Engineer: What makes this site chemically awkward for a binder? I see a small greasy patch with charged side chains of both signs around it.

Analyst: That is the difficulty. The patch rewards nonpolar surface, while the charged rim rewards polar or oppositely charged partners, so a binder has to supply both, each in the right place. The target is an AlpA family phage regulatory protein from Hyphomicrobiales, and the binder is a nanobody, which reaches it with three variable loops (CDR1 to CDR3) and some framework residues.

Engineer: Here are the sequences, with both chains numbered sequentially from their first residue.

Target: MENAVSEAVPTETVSFCSIAETCEITSLSRPTIWRLVRDGTFPRPVALTDRRNAFVRSEVNAWLRERIESRSAPVDA

Starting binder: EVQLQASGGGLVQAGGSLRLSCAASGSVTFFAYSAWYRQSPGKERELVAKSVAGLPSYADSVKGRFTISNDAAKNTVDLQMNSLKPEDTAVYYCNARVYYYLGPSLGRENVWGQGTQVTVSS

Predicted structure:
């Protein structure tokens, strides 16, 4: 019988990043993030209320992964 | 699945301008990478301009004349081409690495558009 470790991983599969958290984890300024959103080169925010937006953490992480991969990857074409 | 549709090519006099547009289909969340390539007959496809997370770069032969841009509202990547020269004559192709919604998860895809002919007459 496998010795099961509890897999109750609360909220890490679906969670939001506030604008401030997004700035911290990306090291970008707020104006830069909004410019990238406007250009379609950063994940779109989700409206939590009519006056509050947030980003989806997994989408921000995907964006970060792309930035990391592009620093050293040789061009295939 | 995401498709790219390129448009805006045509015939123009030297010194003129054209704007190419490349529209993505589907539920794109963001462009991780977008680029324009061109290919003249008998030559290999060459990179003209690219944008990585909104940071543009250009081939030396087009610097100062061409501008790449993205537009989230239109879901497009565009190439503004000014001061066109006969040597800019080519088929232009857009390419992008896009993220898109797959239900609760994200898909990632590197996609090429069909070519659009640009012809610059002297």
């Amino acid at each position: 019988m496998e010795n099961a470790v509890s897999e109750a991983v609360p909220t890490e599969t679906v969670s939001f990043c506030s604008i401030a958290e997004t700035c911290e984890i990306t090291s970008l300024s707020r104006p830069t993030i909004w410019r990238l959103v406007r250009d379609g080169t950063f994940p779109r925010p989700v409206a939590l209320t009519d006056r509050r937006n947030a980003f989806v953490r997994s989408e921000v992480n995907a964006w970060l992964r792309e930035r990391i991969e592009s620093r050293s990857a040789p061009v295939d074409a | 699945e995401v498709q790219l549709q390129a448009s805006g090519g045509g015939l123009v006099q030297a010194g003129g301008s054209l704007r190419l547009s490349c529209a993505a289909s589907g539920s794109v969340t963001f462009f991780a990478y977008s680029a324009w390539y061109r290919q003249s007959p008998g030559k290999e496809r060459e990179l003209v301009a690219k944008s990585v997370a909104g940071l543009p770069s250009y081939a030396d032969s087009v610097k100062g004349r061409f501008t790449i841009s993205n537009d989230a509202a239109k879901n497009t990547v565009d190439l503004q081409m000014n001061s066109l020269k006969p040597e800019d004559t080519a088929v232009y192709y857009c390419n992008a690495r896009v993220y898109y919604y797959l239900g609760p998860s994200l898909g990632r895809e590197n996609v090429w558009g069909q070519g659009t002919q640009v012809t610059v007459s002297s």

Analyst: Every structure and every binding outcome here is computed, scored at the interface of a predicted model; none is measured. In the starting model, the binder's Phe30 covers target residues Thr41, Phe42, Pro43 and Trp63, and its Arg97 and Arg108 both form salt bridges with the target's Glu66.

Engineer: Step 1 changes CDR2, with leucine in place of Ala53. True or false: relative to the incumbent, this favors binding to the target.

Analyst: True, by prediction; Leu53 joins the incumbent. Ala53 touches the target's Trp63 and Arg67, and Leu53 keeps both and adds Glu66. The larger nonpolar side chain probably covers more of the target, though the whole pose also shifts.

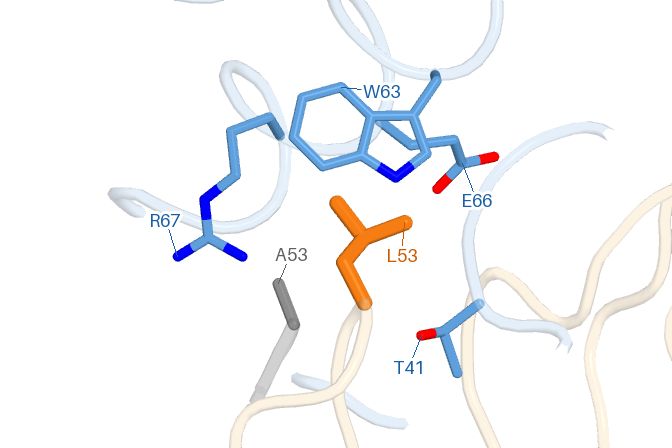
Leucine in place of Ala53, with the old side chain gray, the new one orange and target residues Thr41, Trp63, Glu66 and Arg67 blue. Each close-up shows one of several predicted models, with close polar atoms joined by dashes; some don't hold up in repeat predictions, and the text doesn't count them.

Engineer: Step 2 combines three mutations: isoleucine in place of Val28 in CDR1, isoleucine in place of Leu55 in CDR2, and aspartate in place of Leu102 in CDR3. What's the verdict?

Analyst: Unfavourable, with much weaker predicted binding, so the incumbent stays. The original residues make only slight contact, with the target's Arg44, Arg67 and Ala8 respectively. The model can't place the variant reliably, so the contacts don't show which mutation does the damage.

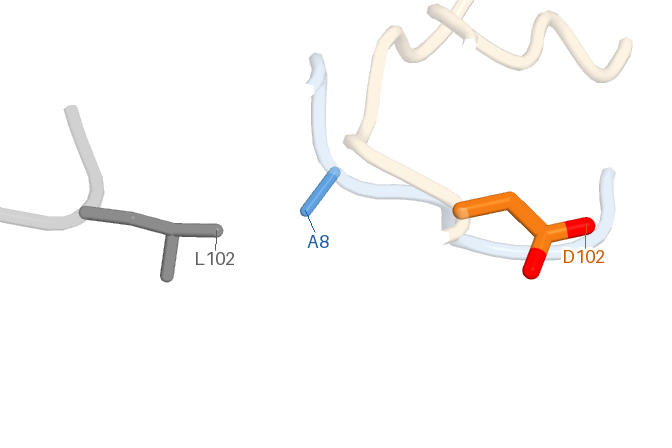
Aspartate in place of Leu102, laid onto the earlier design's pose, near the target's Ala8.

Engineer: Step 3 puts glutamine in place of Thr29 in CDR1. Is that a gain or a loss for binding?

Analyst: A large loss, the model predicts, and the mutation is dropped. Thr29 pairs backbone to backbone with the target's Arg44 and rests against Glu59. Gln29 has no dependable position. Its longer side chain may not fit where threonine does, but that is only an inference.

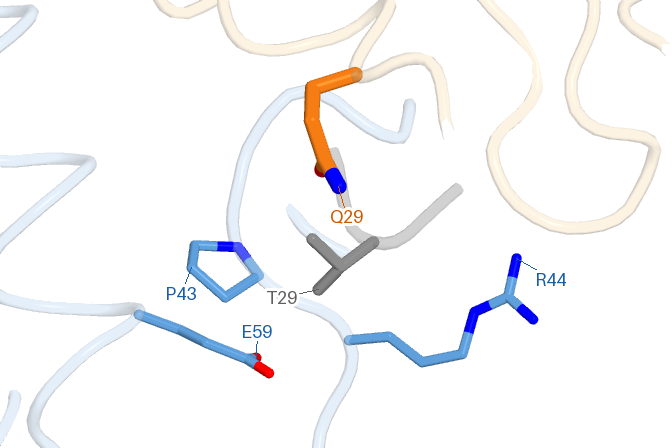
Glutamine in place of Thr29, laid onto the earlier design's pose, with target residues Pro43, Arg44 and Glu59.

Engineer: Step 4 changes three CDR3 residues: serine in place of Tyr100, glutamate in place of Tyr101, and tryptophan in place of Leu106. Does the binder bind the target better?

Analyst: No, worse, according to the prediction, and the incumbent is kept. Tyr100's hydrogen bond to the target's Ser6 disappears. Glu101 sits near the target's Glu59, where like charges probably repel. Trp106 gains contact with Ser58 and Ala62 but loses leucine's backbone pairing with Val9. The three effects can't be separated.

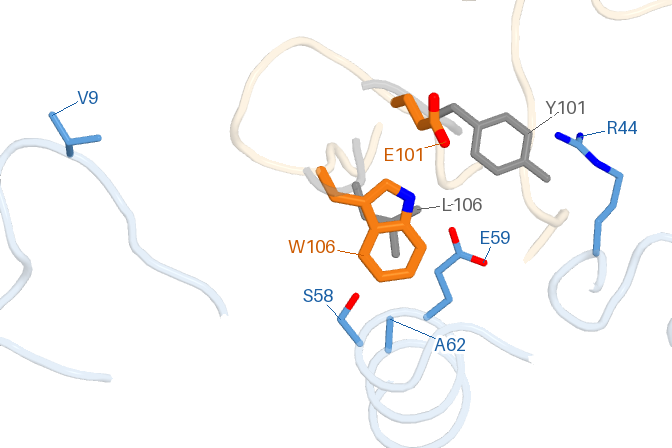
Tryptophan in place of Leu106 and glutamate in place of Tyr101, with target residues Val9, Arg44, Ser58, Glu59 and Ala62.

Engineer: Step 5 returns to CDR1, with tyrosine in place of Val28. How does it rank against the incumbent?

Analyst: Far below it in predicted binding, so Val28 remains. Both valine and tyrosine only brush the target's Arg44. The visible losses are at the binder's framework Ala72, which gives up its contact with Arg38 and its backbone hydrogen bond to Arg44. Those losses may contribute, but the contacts don't fully explain so large a drop.

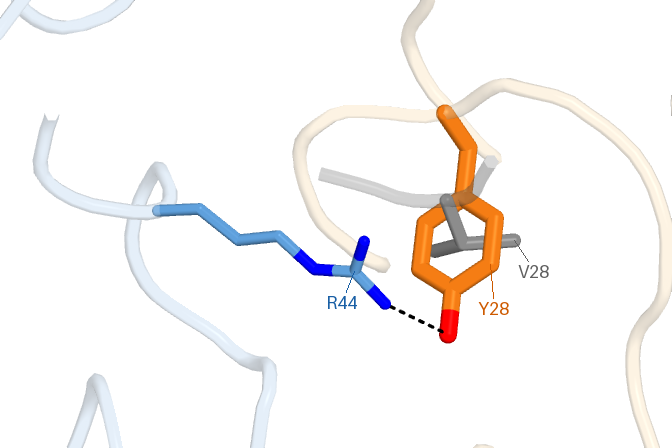
Tyrosine in place of Val28, with the target's Arg44.

Engineer: Step 6 places tryptophan in place of Leu55 in CDR2. Does it hurt binding?

Analyst: No, predicted binding is essentially unchanged, and the incumbent stands. Leu55 grazes the target's Arg67, whereas Trp55 lies against Thr32 and Leu36, and the binder's Asn70 also gains contact with Asp39. The extra contact brings no predicted benefit, and the model doesn't show why.

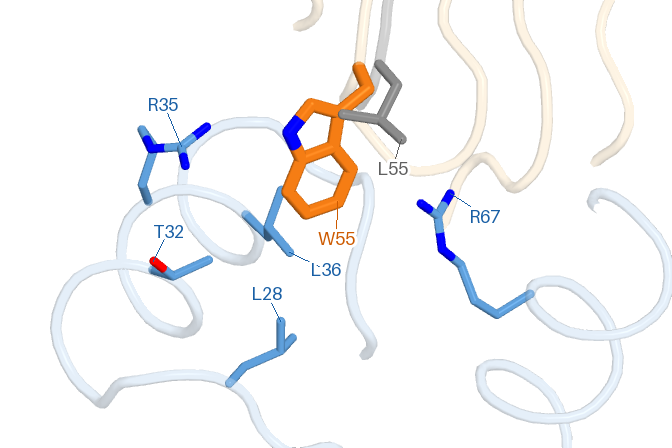
Tryptophan in place of Leu55, with target residues Leu28, Thr32, Arg35, Leu36 and Arg67.

Engineer: Step 7 is a small change in CDR1, tyrosine in place of Phe30. True or false: it favors binding relative to the incumbent.

Analyst: False; it is predicted to disfavor binding strongly, and Phe30 stays. Phe30 covers the target's Thr41, Phe42, Pro43, Ala62 and Trp63. Tyr30 keeps all of these but Ala62, while Thr29 and Ala72 lose their backbone hydrogen bonds with Arg44. Tyrosine's added hydroxyl is probably unwelcome against so nonpolar a surface.

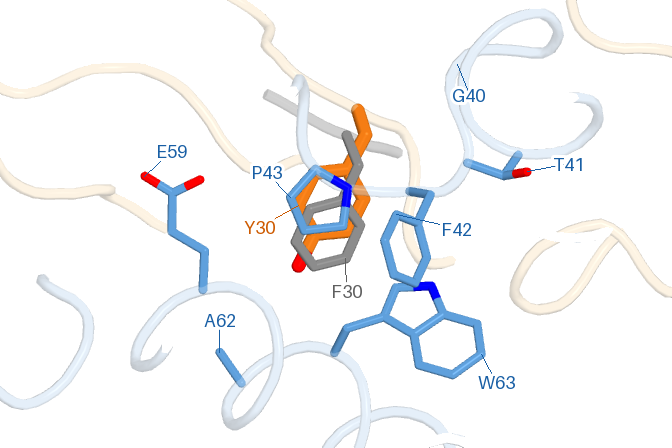
Tyrosine in place of Phe30, with target residues Gly40, Thr41, Phe42, Pro43, Glu59, Ala62 and Trp63.

Engineer: Step 8 moves one residue along CDR1, to tryptophan in place of Phe31. What's the verdict?

Analyst: Favourable: predicted binding improves, and the incumbent now carries Trp31 as well as Leu53. Phe31 pairs backbone to backbone with the target's Gly40. Trp31 keeps that pairing and also lays its side chain against Gly40, probably because its ring system is larger. Asn70 gains contact with Asp39, although Ala72 loses its contacts with Arg38 and Arg44.

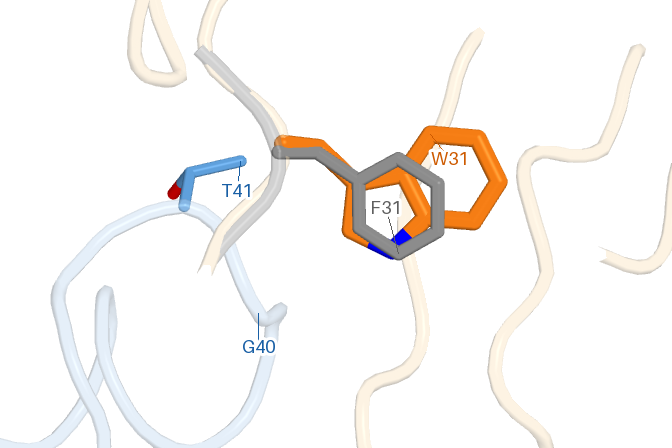
Tryptophan in place of Phe31, with target residues Gly40 and Thr41.

Engineer: Step 9 combines serine in place of Ala32 in CDR1 with isoleucine in place of Leu55 and arginine in place of Tyr58, both in CDR2. Gain or loss?

Analyst: A large predicted loss, so none of the three is kept. Locally there are gains: Ser32 hydrogen-bonds to the target's Glu66, and Arg58 forms a salt bridge with Asp76. But the pose shifts, and Phe30 gives up Thr41, Phe42 and Pro43 to Trp31. Losing Phe30's placement may outweigh the new polar contacts, though no single mutation can be blamed.

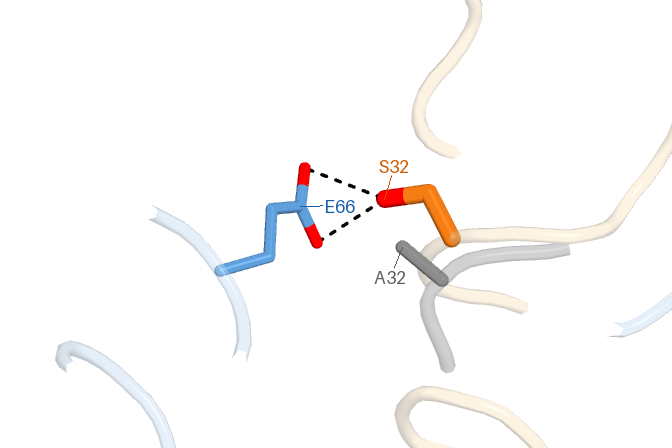
Serine in place of Ala32, with the target's Glu66.

Engineer: Step 10 tries asparagine in place of Leu53 and tyrosine in place of Ser57, both in CDR2, plus lysine in place of Leu106 in CDR3. Does the binder bind better?

Analyst: No, worse in the model's estimate, and the incumbent holds. Asn53 keeps Trp63 but loses leucine's contacts with the target's Glu66 and Arg67. Tyr57 finds no steady partner. Lys106 gains a salt bridge with Glu12 but gives up Leu106's contact with Glu59. Smaller nonpolar coverage is a plausible cause, but the trio can't be untangled.

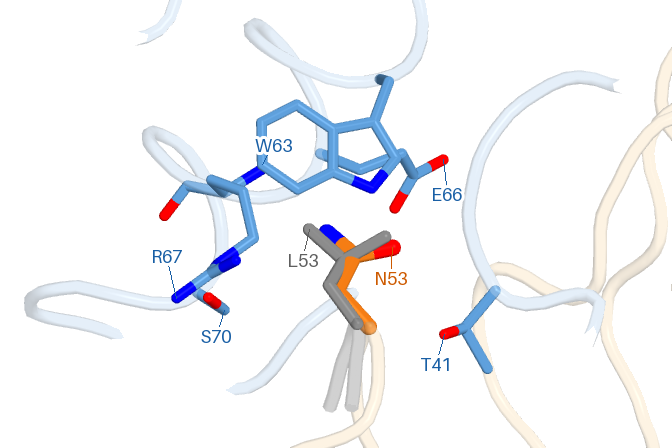
Asparagine in place of Leu53, with target residues Thr41, Trp63, Glu66, Arg67 and Ser70.

Engineer: Step 11 repeats tyrosine in place of Phe30, now beside Trp31. How does it rank against the incumbent?

Analyst: Far below it, again by prediction, so phenylalanine stays. Tyr30 loses the target's Ala62 as before. This time Trp31 also comes away from Gly40 and Tyr99 from Ala62, while Val52 gains only Ser70. The new neighbor doesn't make the hydroxyl any more acceptable.

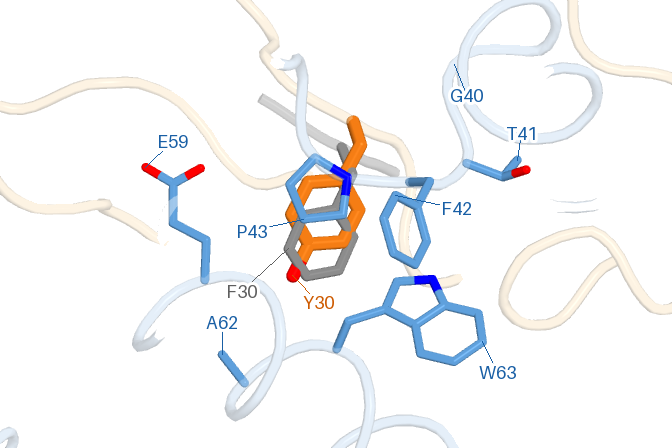
Tyrosine in place of Phe30 beside Trp31, with target residues Gly40, Thr41, Phe42, Pro43, Glu59, Ala62 and Trp63.

Engineer: Step 12 keeps position 30 nonpolar but removes the ring: leucine in place of Phe30. Does it hurt binding?

Analyst: Yes, it is predicted to hurt binding badly, and the incumbent is unchanged. Leu30 has no steady contact with the target. The pose shifts, and Trp31 moves over Thr41, Phe42 and Pro43, losing its pairing with Gly40. Being nonpolar is apparently not enough here; the flat aromatic ring seems to matter too.

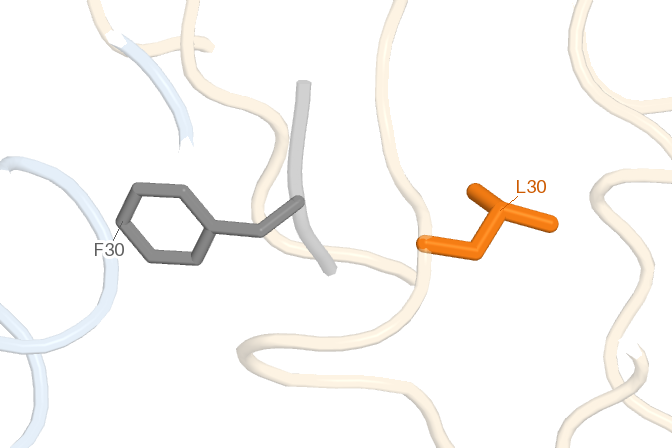
Leucine in place of Phe30, with the old binder laid onto the new pose and no target residue close enough to be drawn.

Engineer: Step 13 joins glutamine in place of Leu55 in CDR2 with valine in place of Gly107 and threonine in place of Arg108 in CDR3. True or false: the trio favors binding relative to the incumbent.

Analyst: True, the model predicts, and all three enter the incumbent. Gln55 loses leucine's contact with the target's Arg67. Val107 gains Ala8, and Thr108 swaps arginine's salt bridge with Glu66 for backbone pairing with Glu7. Elsewhere, Tyr101 now hydrogen-bonds to Glu59 and Ala72 pairs with Asp39. The new CDR3 contacts may outweigh the lost salt bridge, but the credit belongs to the trio.

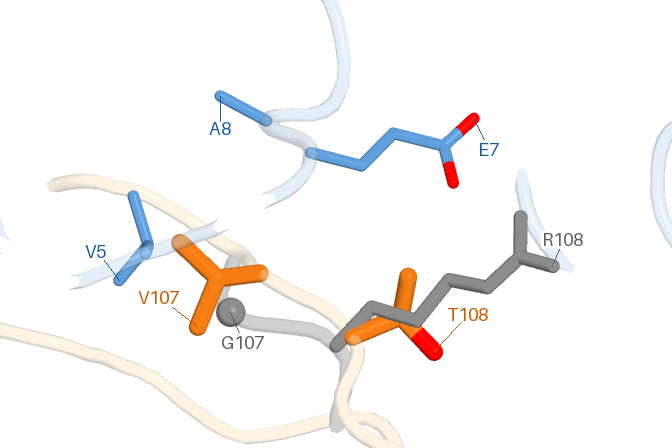
Threonine in place of Arg108 and valine in place of Gly107, with the old binder laid onto the new pose and target residues Val5, Glu7 and Ala8.

Engineer: Step 14 puts tyrosine in place of Trp31. What's the verdict?

Analyst: Unfavourable, with far weaker predicted binding, so Trp31 stays. Trp31 pairs with the target's Gly40 and covers it, whereas Tyr31 can't be placed with confidence. Tyrosine is smaller and more polar, which may be why, but the contacts can't confirm it.

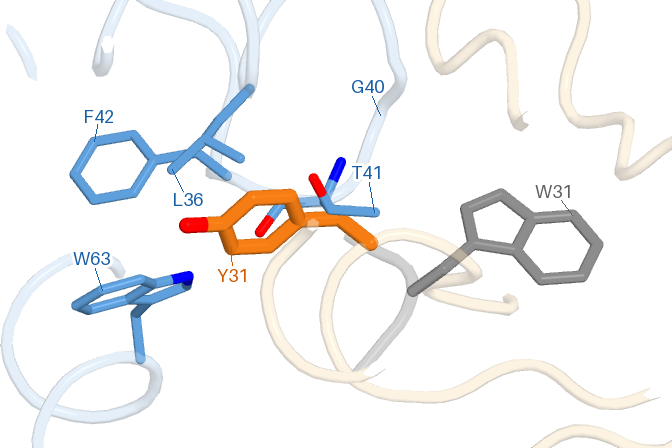
Tyrosine in place of Trp31, laid onto the earlier design's pose, with target residues Leu36, Gly40, Thr41, Phe42 and Trp63.

Engineer: Step 15 tests threonine in place of Leu53. Gain or loss?

Analyst: Neither one; predicted binding is about the same, and the incumbent keeps leucine. Thr53 still touches the target's Trp63 and Arg67 and loses only Glu66. That contact seems to count for little.

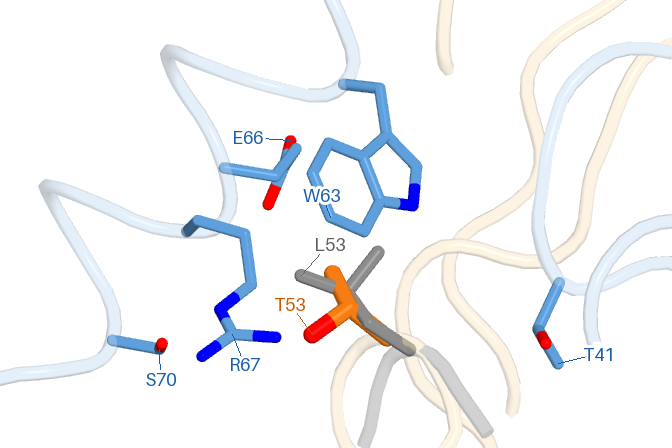
Threonine in place of Leu53, with target residues Thr41, Trp63, Glu66, Arg67 and Ser70.

Engineer: Step 16 puts tyrosine in place of Phe30 once more, now alongside the altered CDR3. Does the binder bind better?

Analyst: No, much worse, the prediction says, and Phe30 is retained. Tyr30's side chain does hydrogen-bond to the backbone of the target's Trp63 this time, yet it still loses Ala62, and Tyr99 loses its contact with Glu66. One new polar bond evidently doesn't compensate.

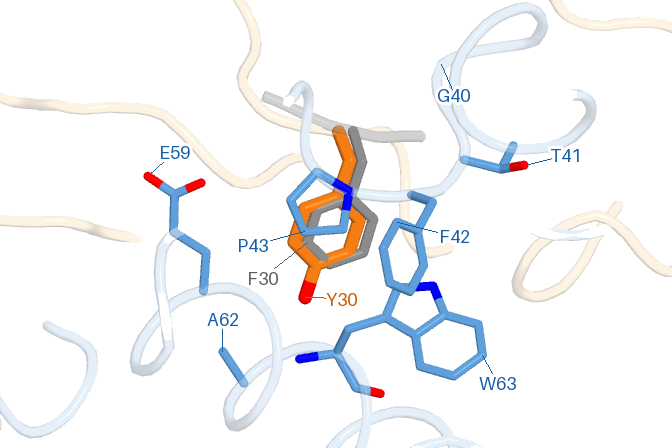
Tyrosine in place of Phe30 alongside the altered CDR3, with target residues Gly40, Thr41, Phe42, Pro43, Glu59, Ala62 and Trp63.

Engineer: So which design stands at the end?

Analyst: The incumbent from step 13, with Leu53, Trp31, Gln55, Val107 and Thr108. It is predicted to bind far better than the starting design.

Final binder: EVQLQASGGGLVQAGGSLRLSCAASGSVTFWAYSAWYRQSPGKERELVAKSVLGQPSYADSVKGRFTISNDAAKNTVDLQMNSLKPEDTAVYYCNARVYYYLGPSLVTENVWGQGTQVTVSS

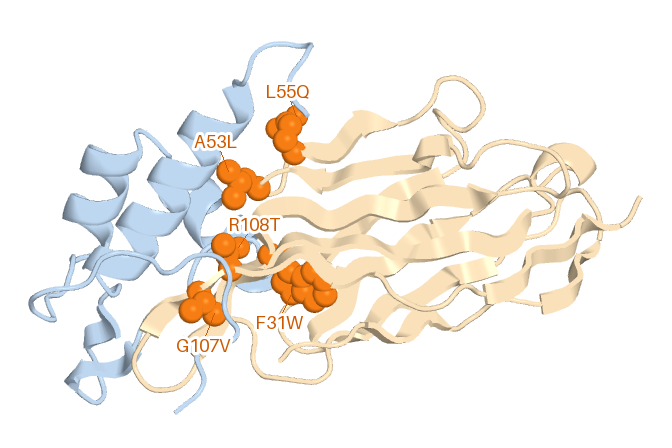
The whole final complex, with the target pale blue, the binder pale orange and the side chains that differ from the start shown as orange spheres.

Engineer: What does this target want from a binder?

Analyst: Above all, the predictions favor phenylalanine at position 30, against the greasy patch of Thr41, Phe42, Pro43, Ala62 and Trp63. Tyrosine fails there in three backgrounds and leucine in one, so the side chain should be both aromatic and free of a hydroxyl. Next to it, position 31 favors tryptophan over phenylalanine, and tyrosine is to be avoided.

Engineer: And the other positions?

Analyst: At 53, leucine beats alanine and threonine matches leucine; asparagine appears only in a losing trio. Thr29 and Val28 are best left alone, since glutamine at 29 and tyrosine at 28 each cost a great deal. Position 55 looks more tolerant: tryptophan is neutral, and glutamine sits in a winning trio.

Engineer: What about the charged rim?

Analyst: Arg97 and Tyr99 answer the target's Glu66 in the final model, and Tyr101 answers Glu59. None of these is tested alone, so keeping them is a cautious choice. An acid facing Glu59 is a poor bet, though glutamate at 101 is seen only in a losing trio. Leu106 also looks worth keeping, with the same doubt. Val107 and Thr108 are favored as part of their trio. Overall, new polar contacts at the rim don't rescue a design that disturbs Phe30.